A minibinder against a helical surface of nuclear transport factor 2

The surface covered by the binder was a mostly helical patch, with some adjoining loop residues, on nuclear transport factor 2 from Aspergillaceae.

Target sequence: MTDYQSIASTFVQHYYVTFDNSIARPGLASLYREESILVWENQQHKGAENIITALNRPEFKNVKTVITTADATPAPESGVLVAVTGRLCVDDNYDKPIVFASTFLLQLNPGQPGGYFIYSQTFRVIVDI

Starting sequence of the 63-residue minibinder: SEEEERERLVVEAYEEVAQKLVERHGLEVVAAFVIGDLEVYFPDIEFELVLDSKGRARIVRIQ

Structure prediction before any mutation:
């Protein structure tokens, strides 16, 4: 039986721990393909190179994320849909967290059962009023 | 050298990532992610993730 919550927990921890480390962050390219799409707010970025460029913005040089929830459901073609809510703080401004929501559609890597890549992803800041 | 300094900085960054992840996940799972990410930087170098005697995550080159 596939443990979707365990997959989501492991994936989300890897993703955001790596994202928070600006030197390690470009290594997240390994999770994306040329067909992968990130929708960051209203802007679409396609392919690993463009997605990493969108993630590696100057304002995130010093960032810390704290995940509040990470939920998973099965998706078609043995995929996993992961829904994330959390906070991020930039430049050690822990009194001014930015609340965000993000989704990931994970698909199995061809020829490597149990390995996933990010087929599509969203990120949206949640305005506190 | 410049190349050796870059390798050291990236490896140290991934040791920090691995350390945080092994607190909640098994070493084999964490290694799969971390070694995969390192291939972005060093596709021709084979690495291994190990724990030292104090439980600290270390990344070593495989000869």
């Amino acid at each position: 039986m596939t443990d979707y919550q365990s997959i989501a927990s492991t994936f989300v921890q890897h993703y955001y721990v790596t994202f928070d480390n600006s030197i390690a962050r470009p290594g997240l390219a390994s999770l994306y393909r040329e067909e992968s799409i990130l929708v960051w707010e209203n802007q679409q970025h396609k392919g690993a190179e463009n997605i990493i460029t969108a993630l590696n913005r100057p304002e995130f040089k010093n960032v810390k994320t704290v995940i509040t929830t990470a939920d998973a459901t099965p998706a078609p073609e043995s995929g996993v849909l992961v829904a994330v809510t959390g906070r991020l703080c930039v430049d050690d401004n822990y009194d001014k967290p930015i609340v965000f929501a993000s989704t990931f559609l994970l698909q199995l890597n061809p020829g490597q059962p149990g390995g996933y890549f990010i087929y599509s992803q969203t990120f949206r800041v949640i305005v506190d009023i | 050298s410049e190349e050796e300094e870059r390798e050291r900085l990236v490896v140290e960054a991934y040791e920090e990532v691995a350390q945080k992840l092994v607190e909640r996940h098994g070493l084999e799972v964490v290694a799969a992610f971390v070694i995969g990410d390192l291939e972005v930087y060093f596709p021709d170098i084979e690495f291994e993730l190990v724990l030292d005697s104090k439980g600290r995550a270390r990344i070593v080159r495989i000869q």

Each design made one change to the running best and was compared with it. All structures, and all judgements of whether binding rose, fell or held steady, were computed rather than measured.

The first design changed aspartate 37 to serine in the binder's second helix. The aspartate had formed hydrogen bonds with target His14 and Ser30 and rested against Gly27. The change was predicted to be severely harmful, and no reliable complex emerged. Serine was probably too short to span both polar partners.

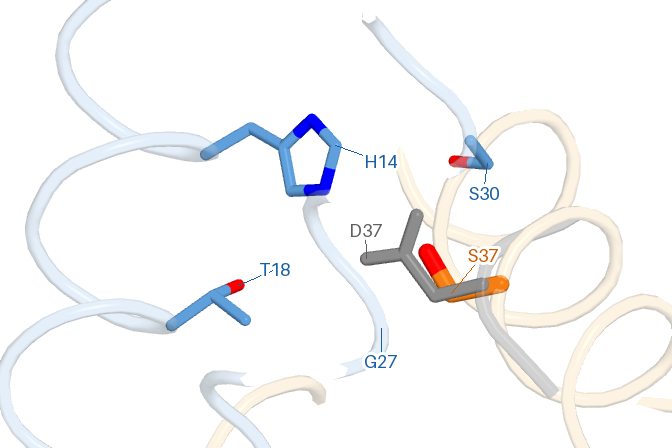
Aspartate 37 to serine, overlaid on the earlier pose, with the old side chain gray, the new one orange and target His14, Gly27 and Ser30 blue. Each close-up shows one of several predicted models, with close polar atoms joined by dashes; only those that persist from model to model count as bonds in the text.

On the same helix, tyrosine 41 to tryptophan replaced a residue that lay against target Pro26 and Gly27 and hydrogen-bonded to the backbone of Ile23, Ala24 and Gly27. The predicted harm was large, and the binder could not be placed with confidence. The bulkier indole has no hydroxyl and presumably could not reproduce those bonds.

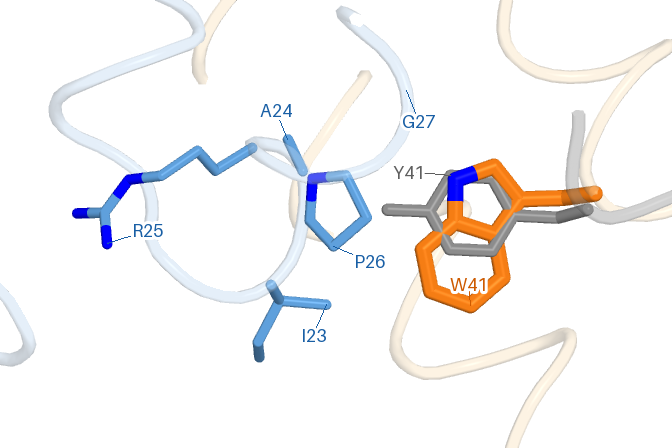
Tyrosine 41 to tryptophan, overlaid on the earlier pose beside target Ile23 through Gly27.

In the binder's first helix, alanine 13 to leucine enlarged a side chain that touched target Ile23. This was predicted to be very harmful and left the pose uncertain, suggesting that the space beside Ile23 held little more than a methyl group.

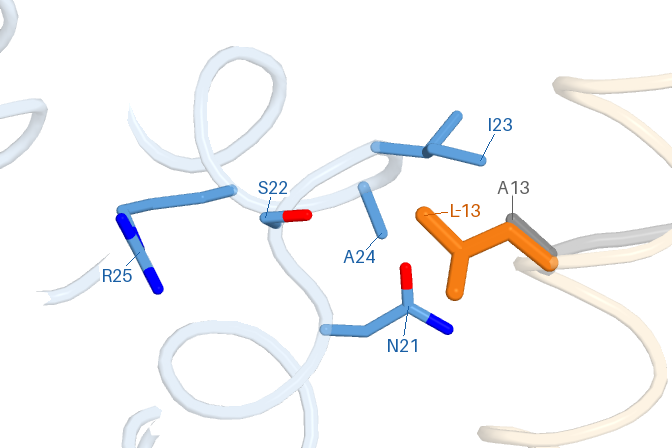
Alanine 13 to leucine, overlaid on the earlier pose beside target Asn21 through Arg25.

One helical turn away, leucine 9 to glutamate altered a residue that only grazed target Ile23. The change was predicted to be helpful, and the design became the running best. Glu9 made fuller contact with Ile23, perhaps laying its methylene groups against it while its charged tip remained in water.

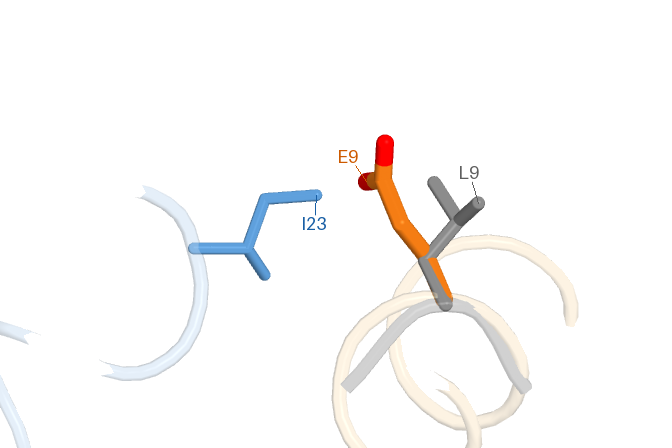
Leucine 9 to glutamate, with target Ile23.

With Glu9 carried forward, aspartate 37 to alanine removed the binder carboxylate that bonded to target His14 and Ser30. The prediction was of severe harm, with no dependable pose. A methyl group cannot make either hydrogen bond, which was the likely cause.

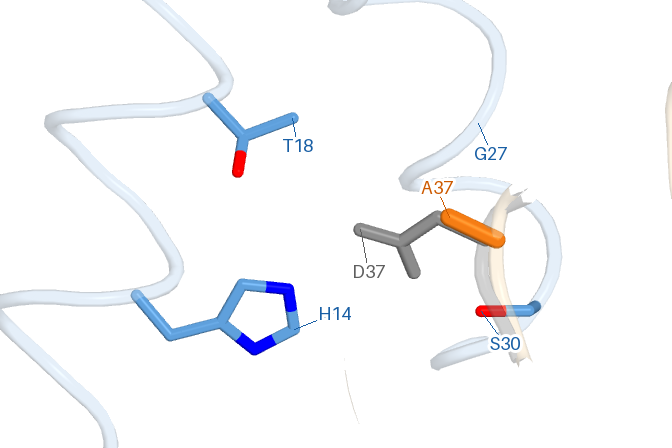
Aspartate 37 to alanine, overlaid on the earlier pose near target His14, Gly27 and Ser30.

Tyrosine 41 to phenylalanine took the hydroxyl from the binder ring that met the target backbone at Ile23, Ala24 and Gly27. It was predicted to be highly harmful, and no trustworthy complex was obtained. Since the ring remained, the result pointed to the hydroxyl and its hydrogen bonding as essential.

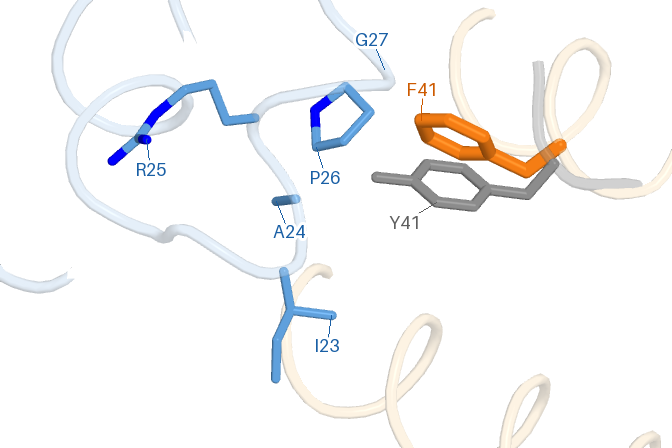
Tyrosine 41 to phenylalanine, overlaid on the earlier pose beside target Ile23 through Gly27.

The next design changed phenylalanine 33 to methionine, where the binder's second helix leaned on target Thr10 and His14. It was predicted to be very harmful, leaving the binder without a clear position. A flexible chain probably could not supply the flat face that a ring offers to histidine.

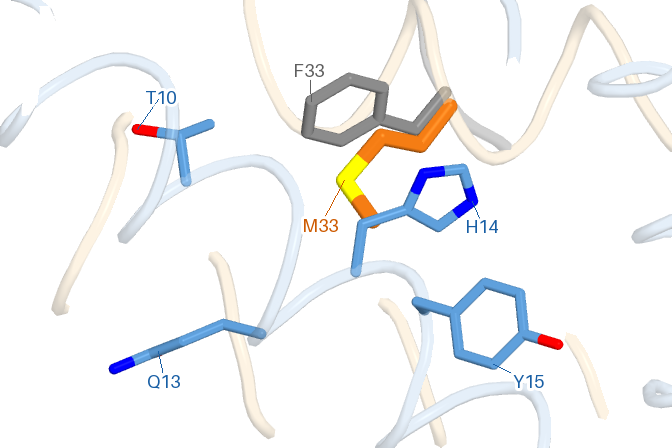
Phenylalanine 33 to methionine, overlaid on the earlier pose near target Thr10, Gln13 and His14.

Valine 17 to isoleucine added a carbon where the binder's first helix touched the target's own Val17 and Asn21. The change was predicted to be harmless, but brought no gain and was not kept. Ile17 reached target Thr18 as well, while binder Leu21 lost contact with target Val17, so the two effects may have cancelled.

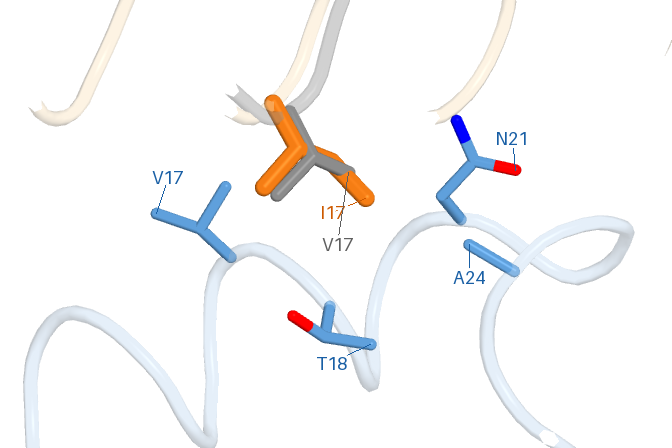
Binder valine 17 to isoleucine, with target Val17, Thr18 and Asn21.

Phenylalanine 33 to leucine substituted a branched aliphatic group for the binder ring lying on target Thr10 and His14. Severe harm was predicted, and the pose was unreliable. Hydrophobic character alone seemed insufficient here.

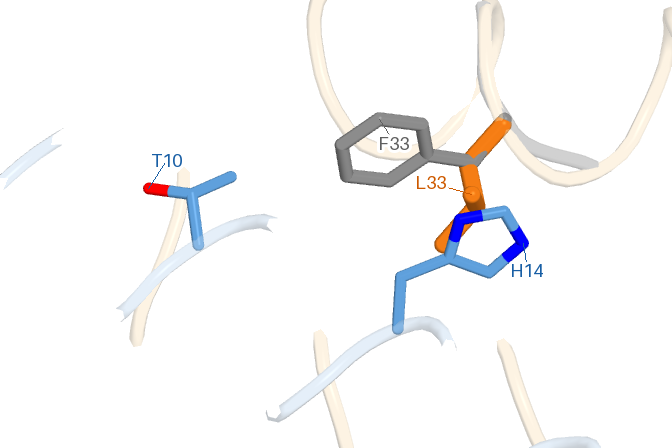
Phenylalanine 33 to leucine, overlaid on the earlier pose near target Thr10 and His14.

In the loop between the binder's helices, histidine 25 to tyrosine changed a residue that rested on target Thr10. The predicted effect was neutral, and the running best stood. Tyr25 touched both Thr10 and Gln13, but binder Leu21 lost its contact with target His14, possibly offsetting the gain.

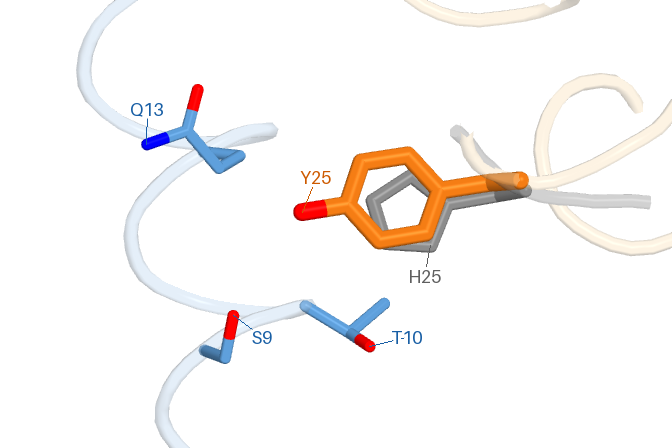
Histidine 25 to tyrosine, with target Ser9, Thr10 and Gln13.

Phenylalanine 33 to glutamate put a charge where the binder ring had covered target Thr10 and His14. This was predicted to be highly harmful and gave no credible complex. Although glutamate can pair with histidine, it apparently could not stand in for aromatic packing.

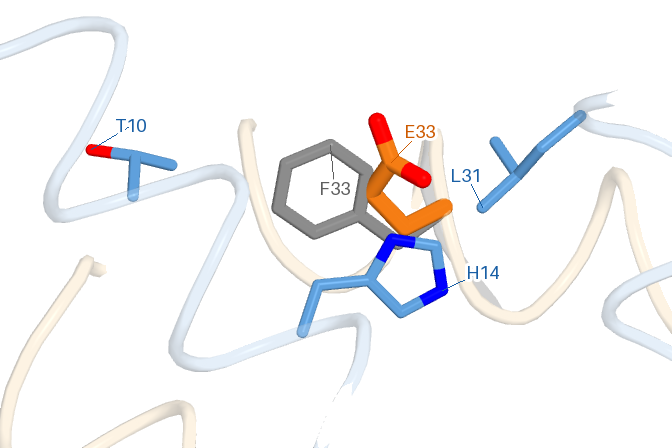
Phenylalanine 33 to glutamate, overlaid on the earlier pose near target Thr10, His14 and Leu31.

Glutamate 16 to lysine reversed the charge of a residue in the binder's first helix that hydrogen-bonded to target Asn21. Predicted to be harmless but no better, it was not retained. Lys16 only brushed Asn21, binder Lys20 lay near the similarly charged target Lys64, and binder His25 gained contact with target Gln13. Either the lost bond mattered little or the new contact compensated.

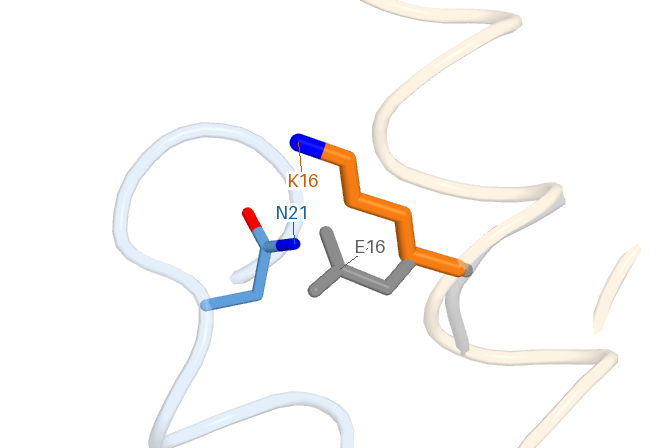
Glutamate 16 to lysine, with target Asn21.

Glycine 36 to glutamine added a side chain where the binder's second helix had scarcely reached target Ser30. The change was predicted to be helpful and joined Glu9 in the running best. Gln36 lay against Ser30 and hydrogen-bonded to it, which probably explained the gain, although replacing glycine may also have steadied the helix.

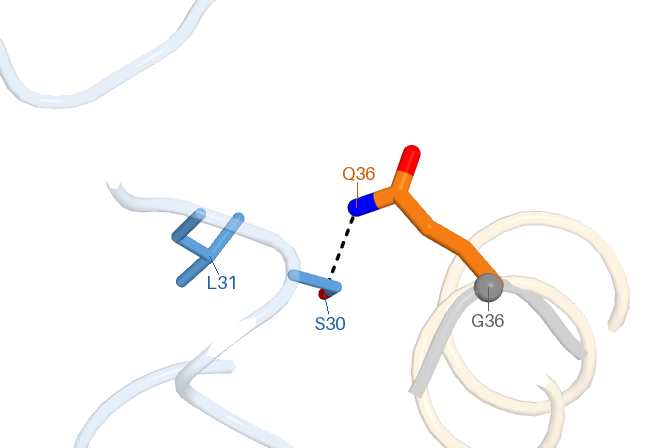
Glycine 36 to glutamine, with target Ser30 and Leu31.

On this new background, phenylalanine 33 to methionine was repeated at the binder's contact with target Thr10 and His14. The predicted harm was again large, with no secure pose. The bond from Gln36 evidently could not make up for the missing ring.

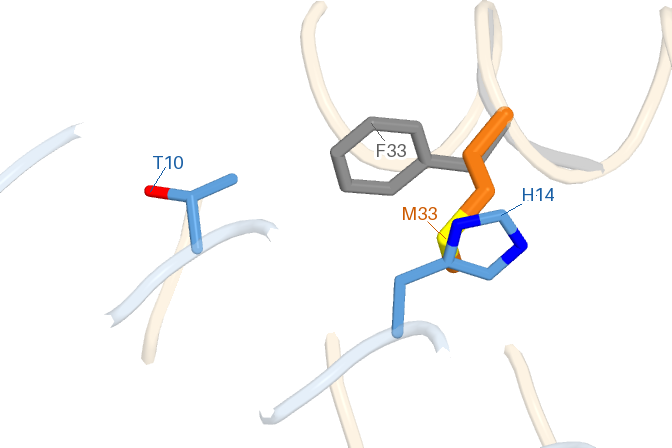
Phenylalanine 33 to methionine, overlaid on the earlier pose beside target Thr10 and His14.

Lysine 20 to glutamate reversed a charge on the binder's first helix, at a residue lying against target Val17. It was predicted to make no appreciable difference, and the lysine stayed. Glu20 kept the contact and formed a salt bridge with target Lys64, but such pairs often yield little when water competes for them, as it may have here.

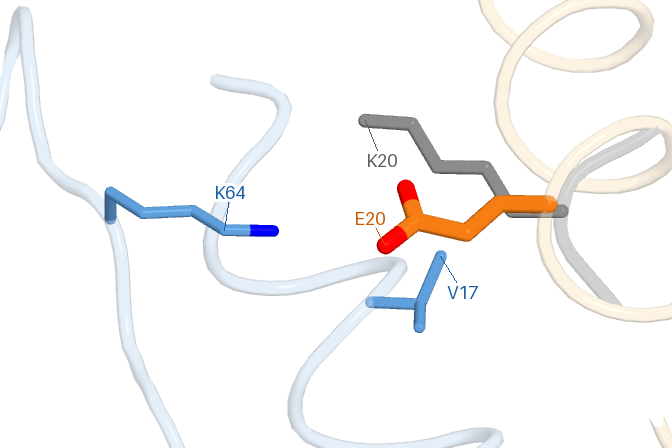
Lysine 20 to glutamate, with target Val17 and Lys64.

Alanine 13 to leucine, at the contact with target Ile23, was then made in the binder carrying Glu9 and Gln36. Once more it was predicted to be severely harmful. No convincing complex formed, consistent with a shortage of room at this position.

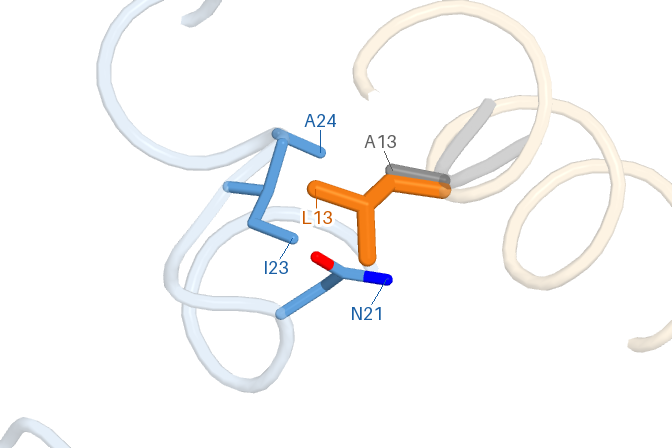
Alanine 13 to leucine, overlaid on the earlier pose near target Asn21, Ile23 and Ala24.

Aspartate 37 to leucine exchanged the binder's hydrogen-bonding partner for target His14 and Ser30 with a nonpolar residue of similar shape. The change was predicted to be very harmful, and the pose was unresolved. Together with serine and alanine, leucine suggested that this position needed both reach and polarity.

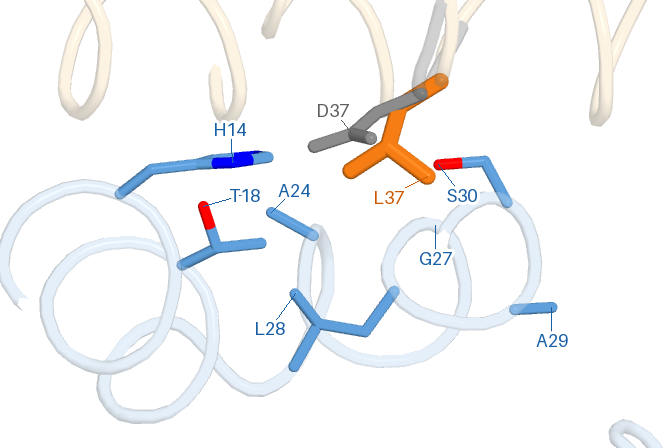
Aspartate 37 to leucine, overlaid on the earlier pose near target His14, Gly27 and Ser30.

Valine 10 to alanine shortened a residue in the binder's first helix that had only marginal contact with target Ile23. It was predicted to be harmful, though less drastically, and was discarded. Ala10 still grazed Ile23, but binder Tyr41 lost its bonds to the backbone of target Ala24 and Gly27, along with its packing against Gly27. The valine may therefore have helped to hold Tyr41 in place.

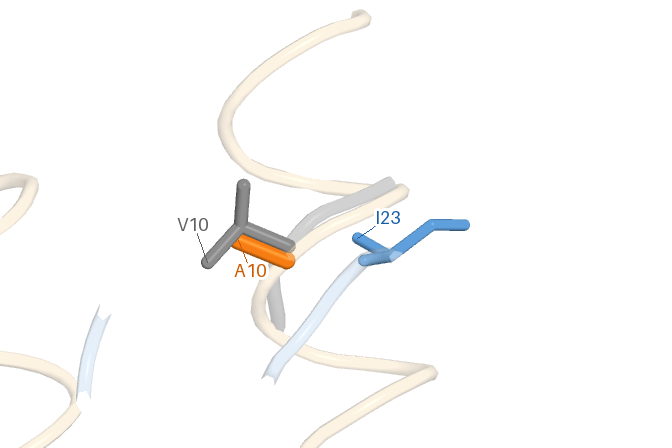
Valine 10 to alanine, with target Ile23.

Histidine 25 to asparagine placed a small amide at the binder loop position that rested on target Thr10. This was predicted to be helpful and was kept. Asn25 hydrogen-bonded to target Thr10 and Gln13, and binder Arg24 gained contact with Gln13. These polar target residues seemed better served by a compact hydrogen-bonding group than by the ring of histidine or tyrosine.

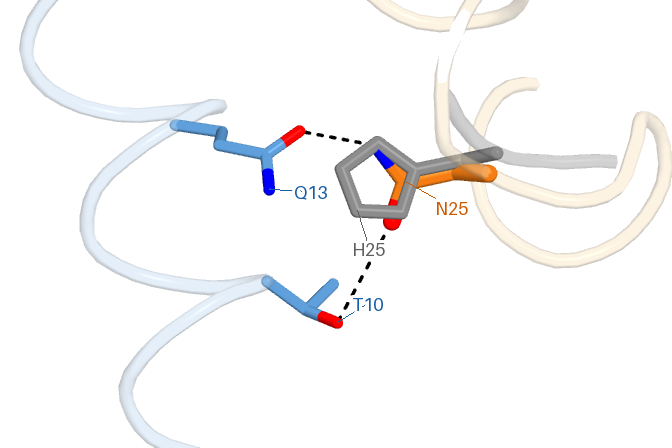
Histidine 25 to asparagine, with target Thr10 and Gln13.

That design was the best overall, combining leucine 9 to glutamate, glycine 36 to glutamine and histidine 25 to asparagine. It was predicted to be far better than the starting binder, and its interface was modelled with confidence.

Final sequence: SEEEEREREVVEAYEEVAQKLVERNGLEVVAAFVIQDLEVYFPDIEFELVLDSKGRARIVRIQ

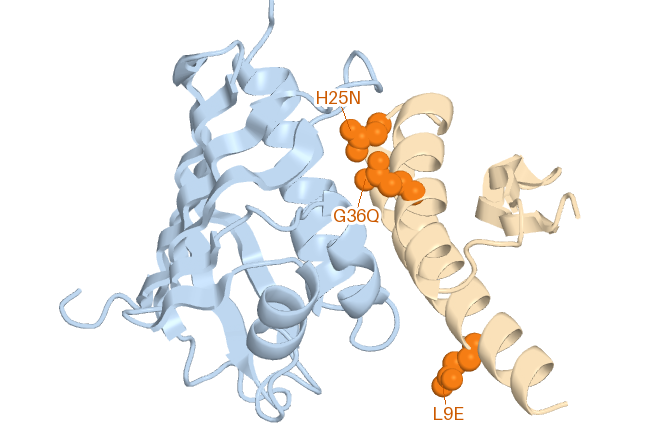
The whole final complex, with the target pale blue, the binder pale orange and the side chains that differ from the start as orange spheres.

Taken together, the predictions favored a binder anchored by three residues of its second helix. Position 33 needed an aromatic ring against target Thr10 and His14, position 37 an aspartate bridging target His14 and Ser30, and position 41 a tyrosine bonded to the target backbone at Ile23, Ala24 and Gly27. On the first helix, they favored a small residue at position 13 beside target Ile23, and valine over alanine at position 10. Binder Tyr14, Leu21 and Val40 also lay in the interface, but their importance was not tested.

The predicted gains came from polar side chains around this core: Glu9 against target Ile23, Asn25 bonding to target Thr10 and Gln13, and Gln36 bonding to target Ser30. Binder positions 16, 17 and 20 tolerated the changes tried without benefiting, even from a new salt bridge. The changes to avoid, according to the predictions, were adding bulk at position 13, trimming position 10, and giving up the ring at 33, the carboxylate at 37 or the hydroxyl at 41.